Student: The target is a bacterial transposase IS30-like HTH domain-containing protein, with the sequence MATYPSLVKKRMRTFYRSLNERDRRHYAAIEALKLGHGGIGYISQVLGCDQKTISREITELESDIEPSDPLRKKEEAVNA

The starting nanobody, numbered sequentially along its chain, is QVQLVESGGGLVQPGGSLRLSCAASGITSKVLYWGWYRQAPGKQRELVARSYSGRITEYADSVKGRFTISRDNDKSTVYLQMNSLKPEDTAVYYCNIDEFIRERGGTVESWGQGTQVTVSS

A model of the two together, with the target as the first chain:
Amino acid sequence: MATYPSLVKKRMRTFYRSLNERDRRHYAAIEALKLGHGGIGYISQVLGCDQKTISREITELESDIEPSDPLRKKEEAVNA
Amino acid sequence: QVQLVESGGGLVQPGGSLRLSCAASGITSKVLYWGWYRQAPGKQRELVARSYSGRITEYADSVKGRFTISRDNDKSTVYLQMNSLKPEDTAVYYCNIDEFIRERGGTVESWGQGTQVTVSS
Repeated sequence: MATYPSLVKKRMRTFYRSLNERDRRHYAAIEALKLGHGGIGYISQVLGCDQKTISREITELESDIEPSDPLRKKEEAVNA
Repeated sequence: QVQLVESGGGLVQPGGSLRLSCAASGITSKVLYWGWYRQAPGKQRELVARSYSGRITEYADSVKGRFTISRDNDKSTVYLQMNSLKPEDTAVYYCNIDEFIRERGGTVESWGQGTQVTVSS
């Protein structure tokens, strides 16, 4: 994937900024996954967010964990 | 393989409403988002609405407040409620999904054949 047009990048930034911090991470991870190789670095550059944060969120998606409160899910499993 | 079937398109007067449906079958991987796109003659396909994991909803600026994306409880059908329709909304509307592909670290898009919406003024 080469690069997005400037209009697309602007719309992505606008939408990204409208999200709360948890949803920003989720959005960035999905957009990075869509690009495949090099997507994490590119989306980090486009959105201005940390590559490690994107990587961690992708890892959660790869382990089939819904992007929700992991501590709450873990706490529920332990208490059950 | 995923199959997507759109329905609910048609002819409507300005100010009218339509509800589009997209029924999916053959989903075998985690779906990262459901989306509606549209394409008018001579224009590029554009995003109308996306639902990310049922929590995050993205709308094109031109449809905000008029269109609503939603899903049924079993997540096999997604809807687009279109209110206050305008001639500029005339287009073929496409349903799509992205499935997570663990091996590639990416997604694979699947698309329906589209349903025509015509708003006649």

Tutor: All structures and mutation effects here are inferred by computation, not measured.

Student: True or false: R50V with Y52F, both in the binder's CDR2, changes predicted binding very little.

Tutor: False; predicted binding deteriorates sharply. In the starting design, R50 forms a salt bridge with the target's E31, although it also lies near the positive K34. Y52 rests against the target's Y27 and I30. Valine cannot supply that charge, and phenylalanine lacks the hydroxyl. The variant has no reliable pose, so its new contacts are unknown.

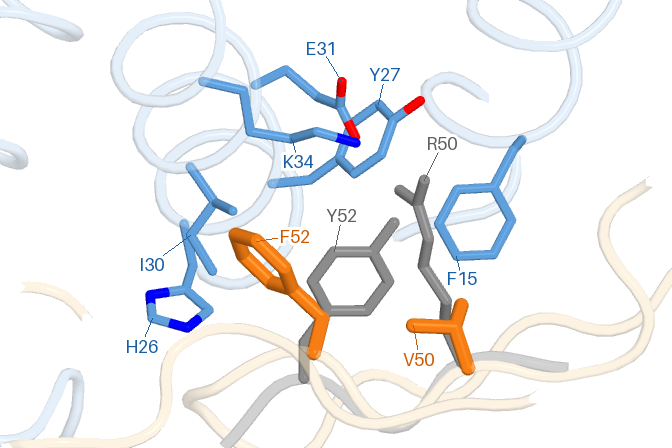
R50V and Y52F (old side chains gray, new orange) overlaid on the earlier pose, near target Y27, I30, E31 and K34 (blue). Each close-up shows one of several predicted models, with close polar atoms joined by dashes; only those that persist from model to model count as bonds in the text.

Student: Is it correct to say that Y52R with G105Q is predicted to outperform the starting design?

Tutor: Incorrect; it is predicted to underperform badly, and cannot be placed with confidence. Arginine puts a flexible, charged chain where a ring covers the target's Y27 and I30, plausibly a poor exchange. G105, in CDR3, only grazes the target's L33 and E62, but its mutation could contribute too.

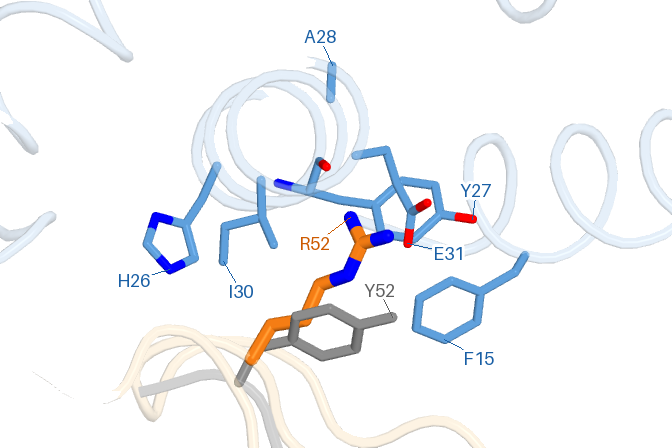
Y52R overlaid on the earlier pose, near target Y27, I30 and E31.

Student: Does predicted binding survive K30Y, S53P, E58Q and D98I intact?

Tutor: No, it weakens greatly, leaving no dependable pose. In CDR1, K30 loses the charge that pairs with the target's E66, while proline removes the hydroxyl of S53, which hydrogen-bonds to the target's H26. E58 starts against the target's F15, and D98 only brushes its K34. The effects cannot be separated.

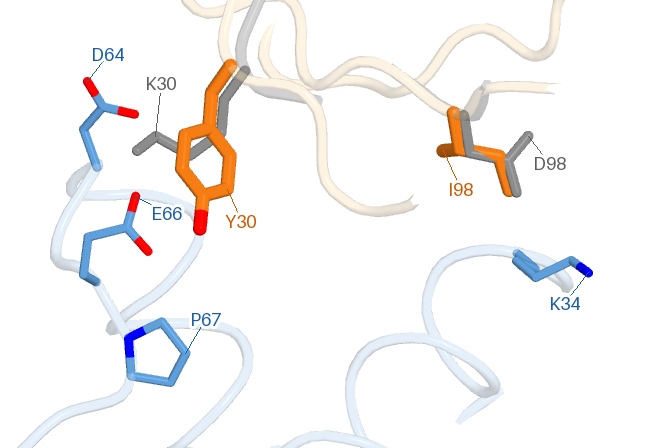
K30Y and D98I overlaid on the earlier pose, near target K34 and E66.

Student: Do L32D, R55H, T57I and E58W make the modelled association less stable?

Tutor: Yes, much less stable, and the pose is uncertain. Aspartate brings charge where L32 meets the target's hydrophobic I30, which may be costly. Histidine is unlikely to preserve R55's salt bridge with the target's D23. T57 and E58 both lie by the target's F15, but how their replacements fit is unknown.

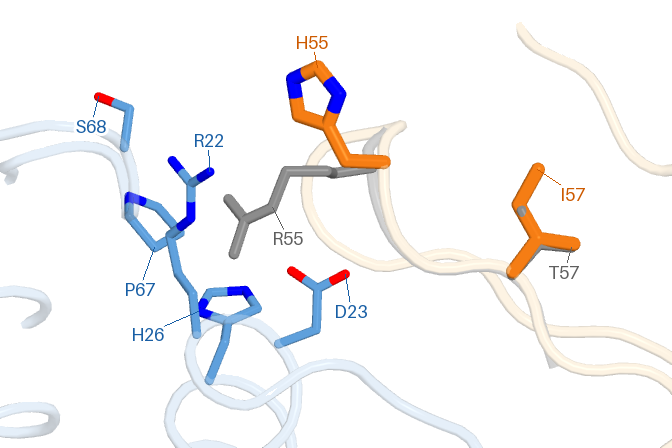
R55H and T57I overlaid on the earlier pose, near target R22, D23 and H26.

Student: Is the variant with K30P and Y33W predicted to bind more strongly?

Tutor: No, it appears to bind more weakly, with no trustworthy pose. Proline cannot keep K30's salt bridge to the target's E66, and it restricts the CDR1 backbone. Y33 lies against the target's I30 and K34, hydrogen-bonding to the latter, and tryptophan may be too bulky there.

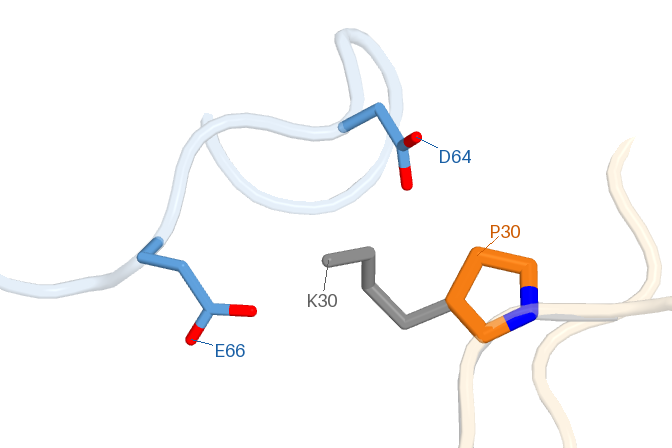
K30P overlaid on the earlier pose, near target D64 and E66.

Student: Does the variant with R55W and R102K outperform the starting design in the predictions?

Tutor: No, it underperforms by a wide margin. R55 sits between attraction to the target's D23 and repulsion from its R22, and tryptophan replaces that charge with a large ring. R102, at the fringe of the target's E62, stays positive as lysine. Without a credible pose, the cause remains open.

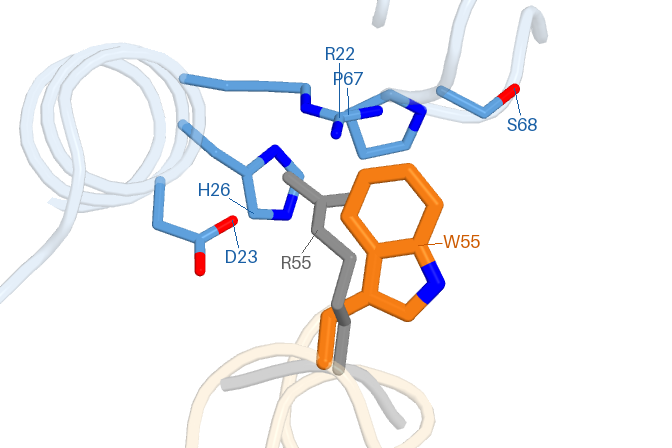
R55W overlaid on the earlier pose, near target R22, D23 and H26.

Student: True or false: S53A, R55L and I56Y together change predicted binding very little.

Tutor: False; predicted binding falls steeply, and no pose is convincing. The mutations remove the side chains that pair S53 with the target's H26 and R55 with its D23. I56 nestles among the target's F15, L19, D23 and H26, where a tyrosine might not fit.

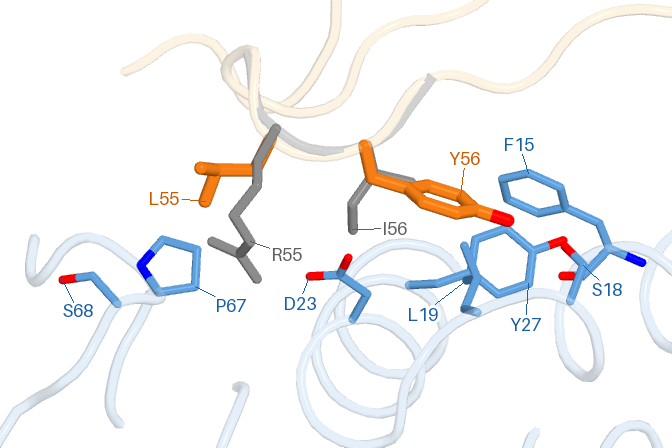
R55L and I56Y overlaid on the earlier pose, near target F15, L19, D23 and Y27.

Student: Is it correct that S53T with E58F is predicted to outperform the starting design?

Tutor: Correct; it does, and becomes the best design so far. The pose shifts, and position 53 now bonds to the target's H26 through a backbone hydrogen bond. F58 meets the target's F15, as glutamate did, but a ring probably suits that aromatic surface better. R55 loses both its bridge to the target's D23 and its proximity to R22, so that bridge looks dispensable.

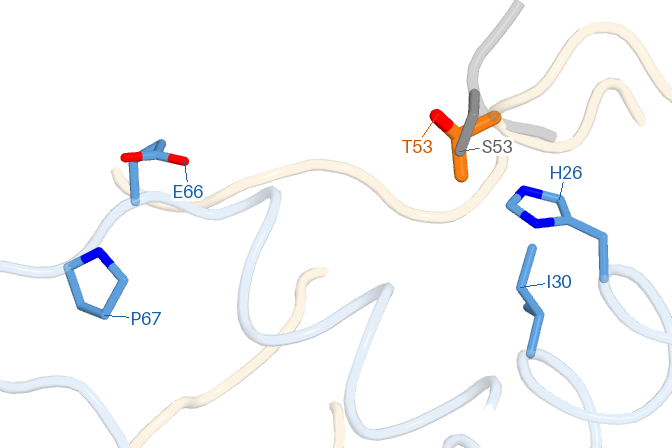
S53T beside target H26 and I30.

Student: Does that design's predicted binding survive T53D and F58Q intact?

Tutor: No, it weakens. D53 still hydrogen-bonds to the target's H26, and Q58 still touches its F15. In the shifted pose, R55 regains its bridge to the target's D23, along with the repulsion from R22. Losing the aromatic pairing is a plausible cost, though the aspartate could also matter.

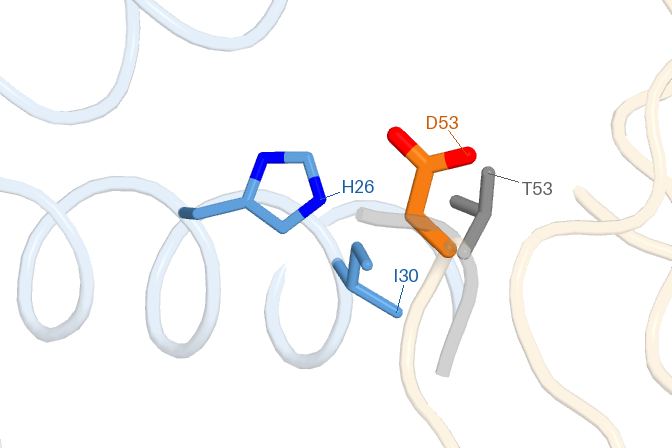
T53D beside target H26 and I30.

Student: Do F58E, D98E and G105Y make the modelled association less stable?

Tutor: Yes, it becomes less stable. The pose moves, and E58 keeps contact with the target's F15 but sits close to its E31, another negative charge. E98, like the aspartate, scarcely reaches the target's K34. Y105 gains contact with the target's I58 and E62, yet the combination loses, which again fits a preference for phenylalanine at binder position 58.

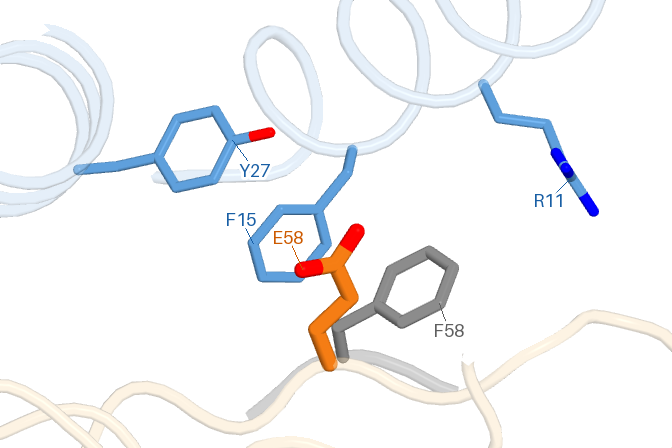
F58E near target R11, F15 and Y27.

Student: Is the variant with Y52R and G106L predicted to bind more strongly?

Tutor: No, it appears far weaker and has no reliable pose. In the best design so far, Y52 both covers the target's Y27 and I30 and hydrogen-bonds to its E31. Arginine could in principle pair with E31, but may not replace the ring's fit. Leucine also restricts the backbone where G106 skims the target's L33.

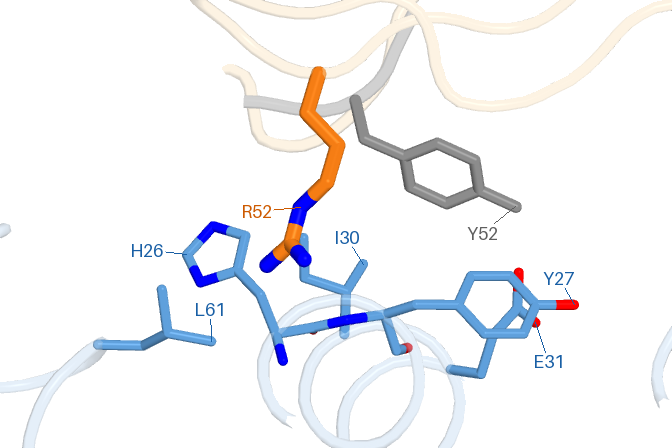
Y52R overlaid on the earlier pose, near target Y27, I30 and E31.

Student: In the predictions, does L32V with F100S outperform the best design so far?

Tutor: No, they perform alike, so neither mutation is kept. V32 retains the target's I30 but loses L33, and S100 hardly reaches the target's L33 and E62, which phenylalanine lay against. The pose adjusts, and T53 gains a hydrogen bond to the target's H26. That may compensate, or these larger side chains may add little here.

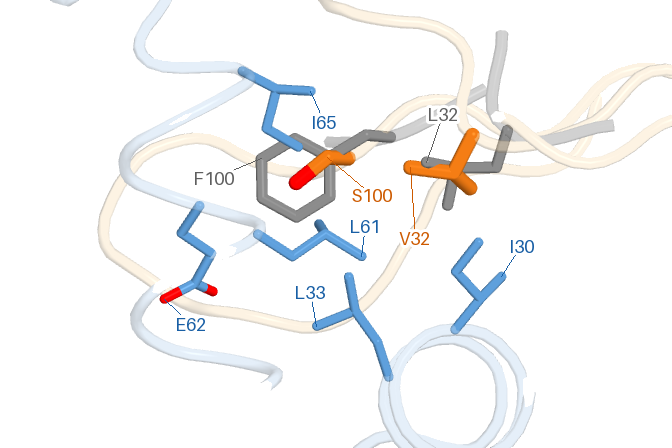
L32V and F100S near target I30, L33 and E62.

Student: True or false: L32T, G54H and I56L change predicted binding very little.

Tutor: False; predicted binding deteriorates greatly. T32 keeps the target's I30 but loses L33. L56 keeps the target's F15 and L19, trading D23 and H26 for Y27. Where glycine made little contact, H54 hydrogen-bonds to the target's D23 and H26, and T53 and F100 gain contacts too. The contacts do not explain so large a drop, though replacing glycine may strain CDR2.

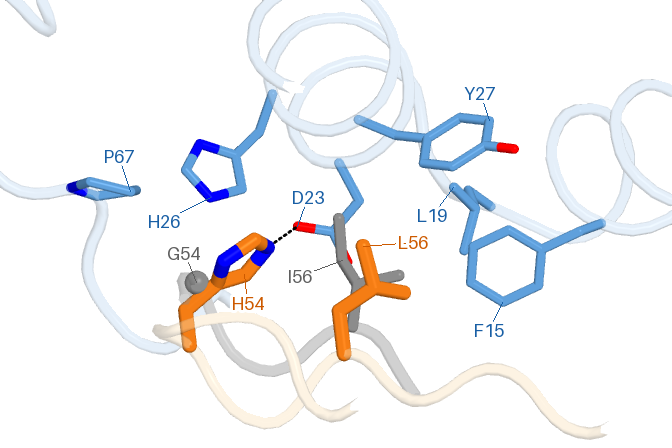
G54H and I56L near target F15, L19, D23, H26 and Y27.

Student: Is it correct that K30R, Y33F and F100Y are predicted to outperform the best design so far?

Tutor: Correct; this variant does, and all three are carried forward. Y100 keeps phenylalanine's contact with the target's L33 and E62 and adds a hydrogen bond to E62. F33 stays against the target's I30 and K34 without the bond to K34. R30 leaves the target's I65, where lysine rested, and only brushes L61, D64 and D69. As the pose shifts, R55 settles against the target's H26, and T107 forms a backbone-to-backbone hydrogen bond with its L33. The new bonds may help, but no mutation is isolated.

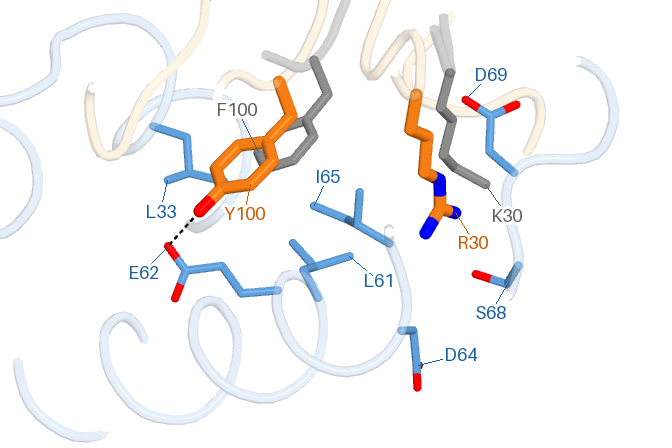
K30R and F100Y near target L33, L61, E62 and I65.

Student: Does predicted binding survive R50N and T107A intact?

Tutor: No, it weakens drastically, and the pose becomes uncertain. T107 lies against the target's L33 and K34; alanine could keep the backbone bond but offers less surface. R50's notable interaction in this design is repulsion from the target's K34, so the contacts give no clear reason why replacing it would hurt.

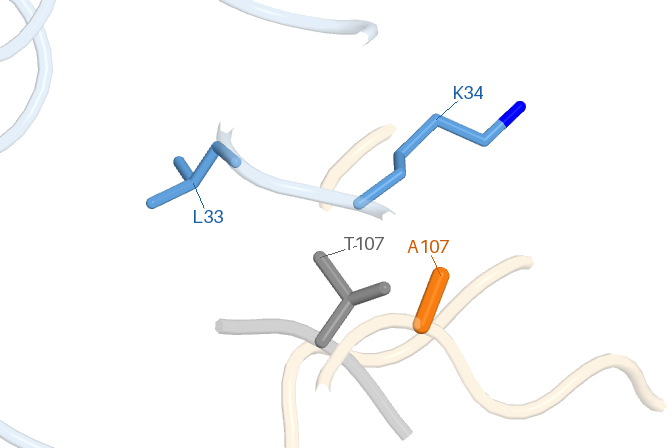
T107A beside target L33 and K34.

Student: Do F58Q and T107V make the modelled association less stable?

Tutor: Yes, far less stable. Valine resembles threonine in shape but lacks its hydroxyl. In the altered pose, it touches the target's L33 but loses the backbone bond and the contact with K34. Q58 remains by the target's F15, without a ring. Y52 also slips off the target's E31, and R55 off its H26. Either mutation could drive the rearrangement.

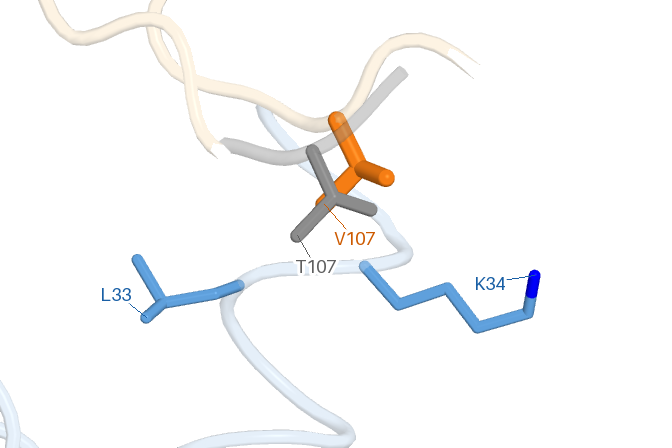
T107V beside target L33 and K34.

Student: Is the variant with S29G, D98G, G105R and G106T predicted to bind more strongly?

Tutor: Yes, it appears to bind much more strongly, and becomes the best design so far. Two CDR3 glycines that made little contact give way to polar side chains: R105 forms a salt bridge with the target's E62, and T106 hydrogen-bonds to the backbone of its L33. G98 gives up aspartate's salt bridge with the target's K34, but the pose shifts and R50 and E109 come against that lysine. Position 29 has no steady contact either way. The new CDR3 bonds are a likely contribution, though all four mutations arrive together.

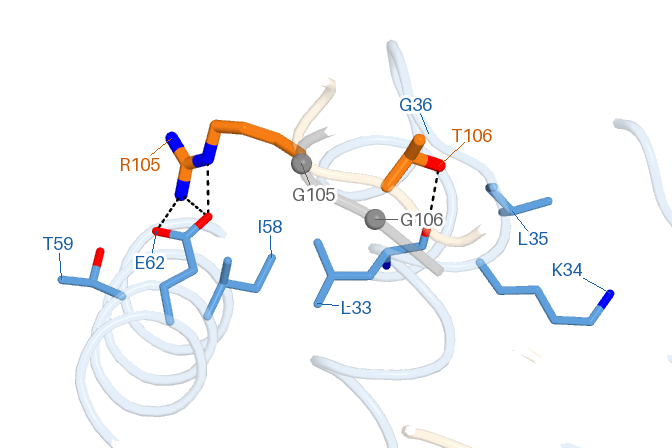
G105R and G106T near target L33, K34 and E62.

Student: Do R30Q, F33L, Y52F and T106I outperform that design in the predictions?

Tutor: No, they underperform severely. Q30 touches the target's I65 instead of bonding to its L61 backbone, and the binder's L33 keeps the target's K34 but loses I30. F52 cannot hydrogen-bond to the target's E31, and I106 touches its G36 instead of bonding to its L33 backbone. The pose moves, and R50's salt bridge with the target's E31 goes too. Losing so much polar pairing probably contributes.

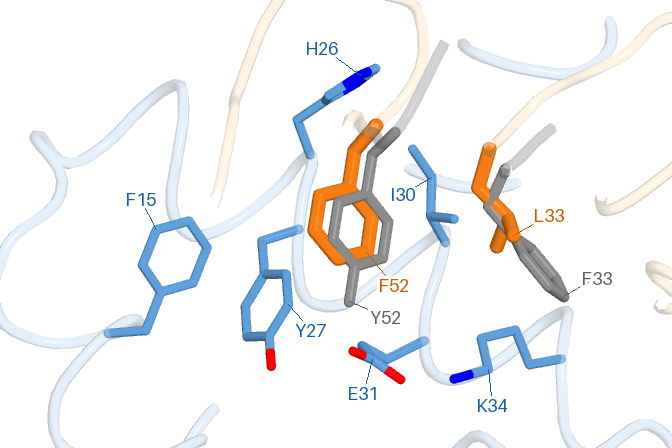
Y52F and F33L near target Y27, I30, E31 and K34.

Student: True or false: Y52F, I56V and R102N change predicted binding very little.

Tutor: False; predicted binding deteriorates. F52 keeps its contacts with the target's Y27, I30 and E31 but loses the hydrogen bond to E31, and R50's bridge to E31 disappears again. The smaller V56 reaches the target's F15 but lets go of H26 and Y27. N102 keeps the bond to the target's E62 backbone, without arginine's close packing. The tyrosine hydroxyl may help organize the site around E31, although it is never changed alone.

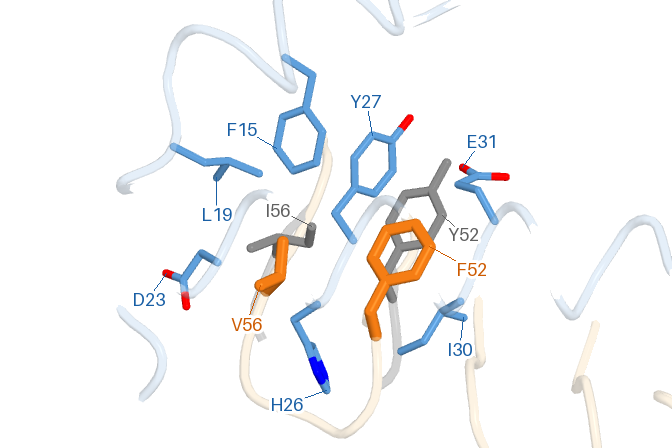
Y52F and I56V near target L19, H26, Y27 and E31.

Student: Which design is best overall?

Tutor: The one carrying S29G, K30R, Y33F, S53T, E58F, D98G, F100Y, G105R and G106T. It has a confidently modelled interface and is predicted to bind far better than the start. Its sequence is QVQLVESGGGLVQPGGSLRLSCAASGITGRVLFWGWYRQAPGKQRELVARSYTGRITFYADSVKGRFTISRDNDKSTVYLQMNSLKPEDTAVYYCNIGEYIRERRTTVESWGQGTQVTVSS

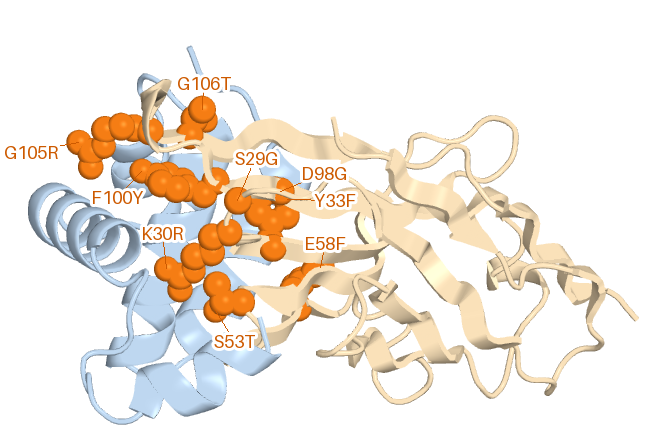
The final complex, with the target pale blue, the binder pale orange and side chains that differ from the start as orange spheres.

Student: What does this target want from a binder?

Tutor: The predictions favor hydrophobic cover of its helical surface, edged with polar partners. In CDR2, that means F58 against the target's F15, I56 among its L19, D23, H26 and Y27, and T53 bonding to its H26. Y52 supplies a ring for the target's Y27 and I30 and a hydroxyl for E31, which also pairs with R50. In CDR1, F33 covers the target's I30 and K34, while R30 bonds to its L61 backbone.

In CDR3, they favor hydrogen-bond donors and positive charge around the target's E62, supplied by Y100, R102 and R105. T106 and T107 engage the target's L33 backbone, and E109 pairs with its K34.

They disfavor variants that replace Y52, R50, I56 or T107, or put glutamate or glutamine at binder position 58. Extra contacts alone do not ensure better predicted binding, and some salt bridges can be given up. Since every variant combines mutations, these preferences for individual positions remain inferences.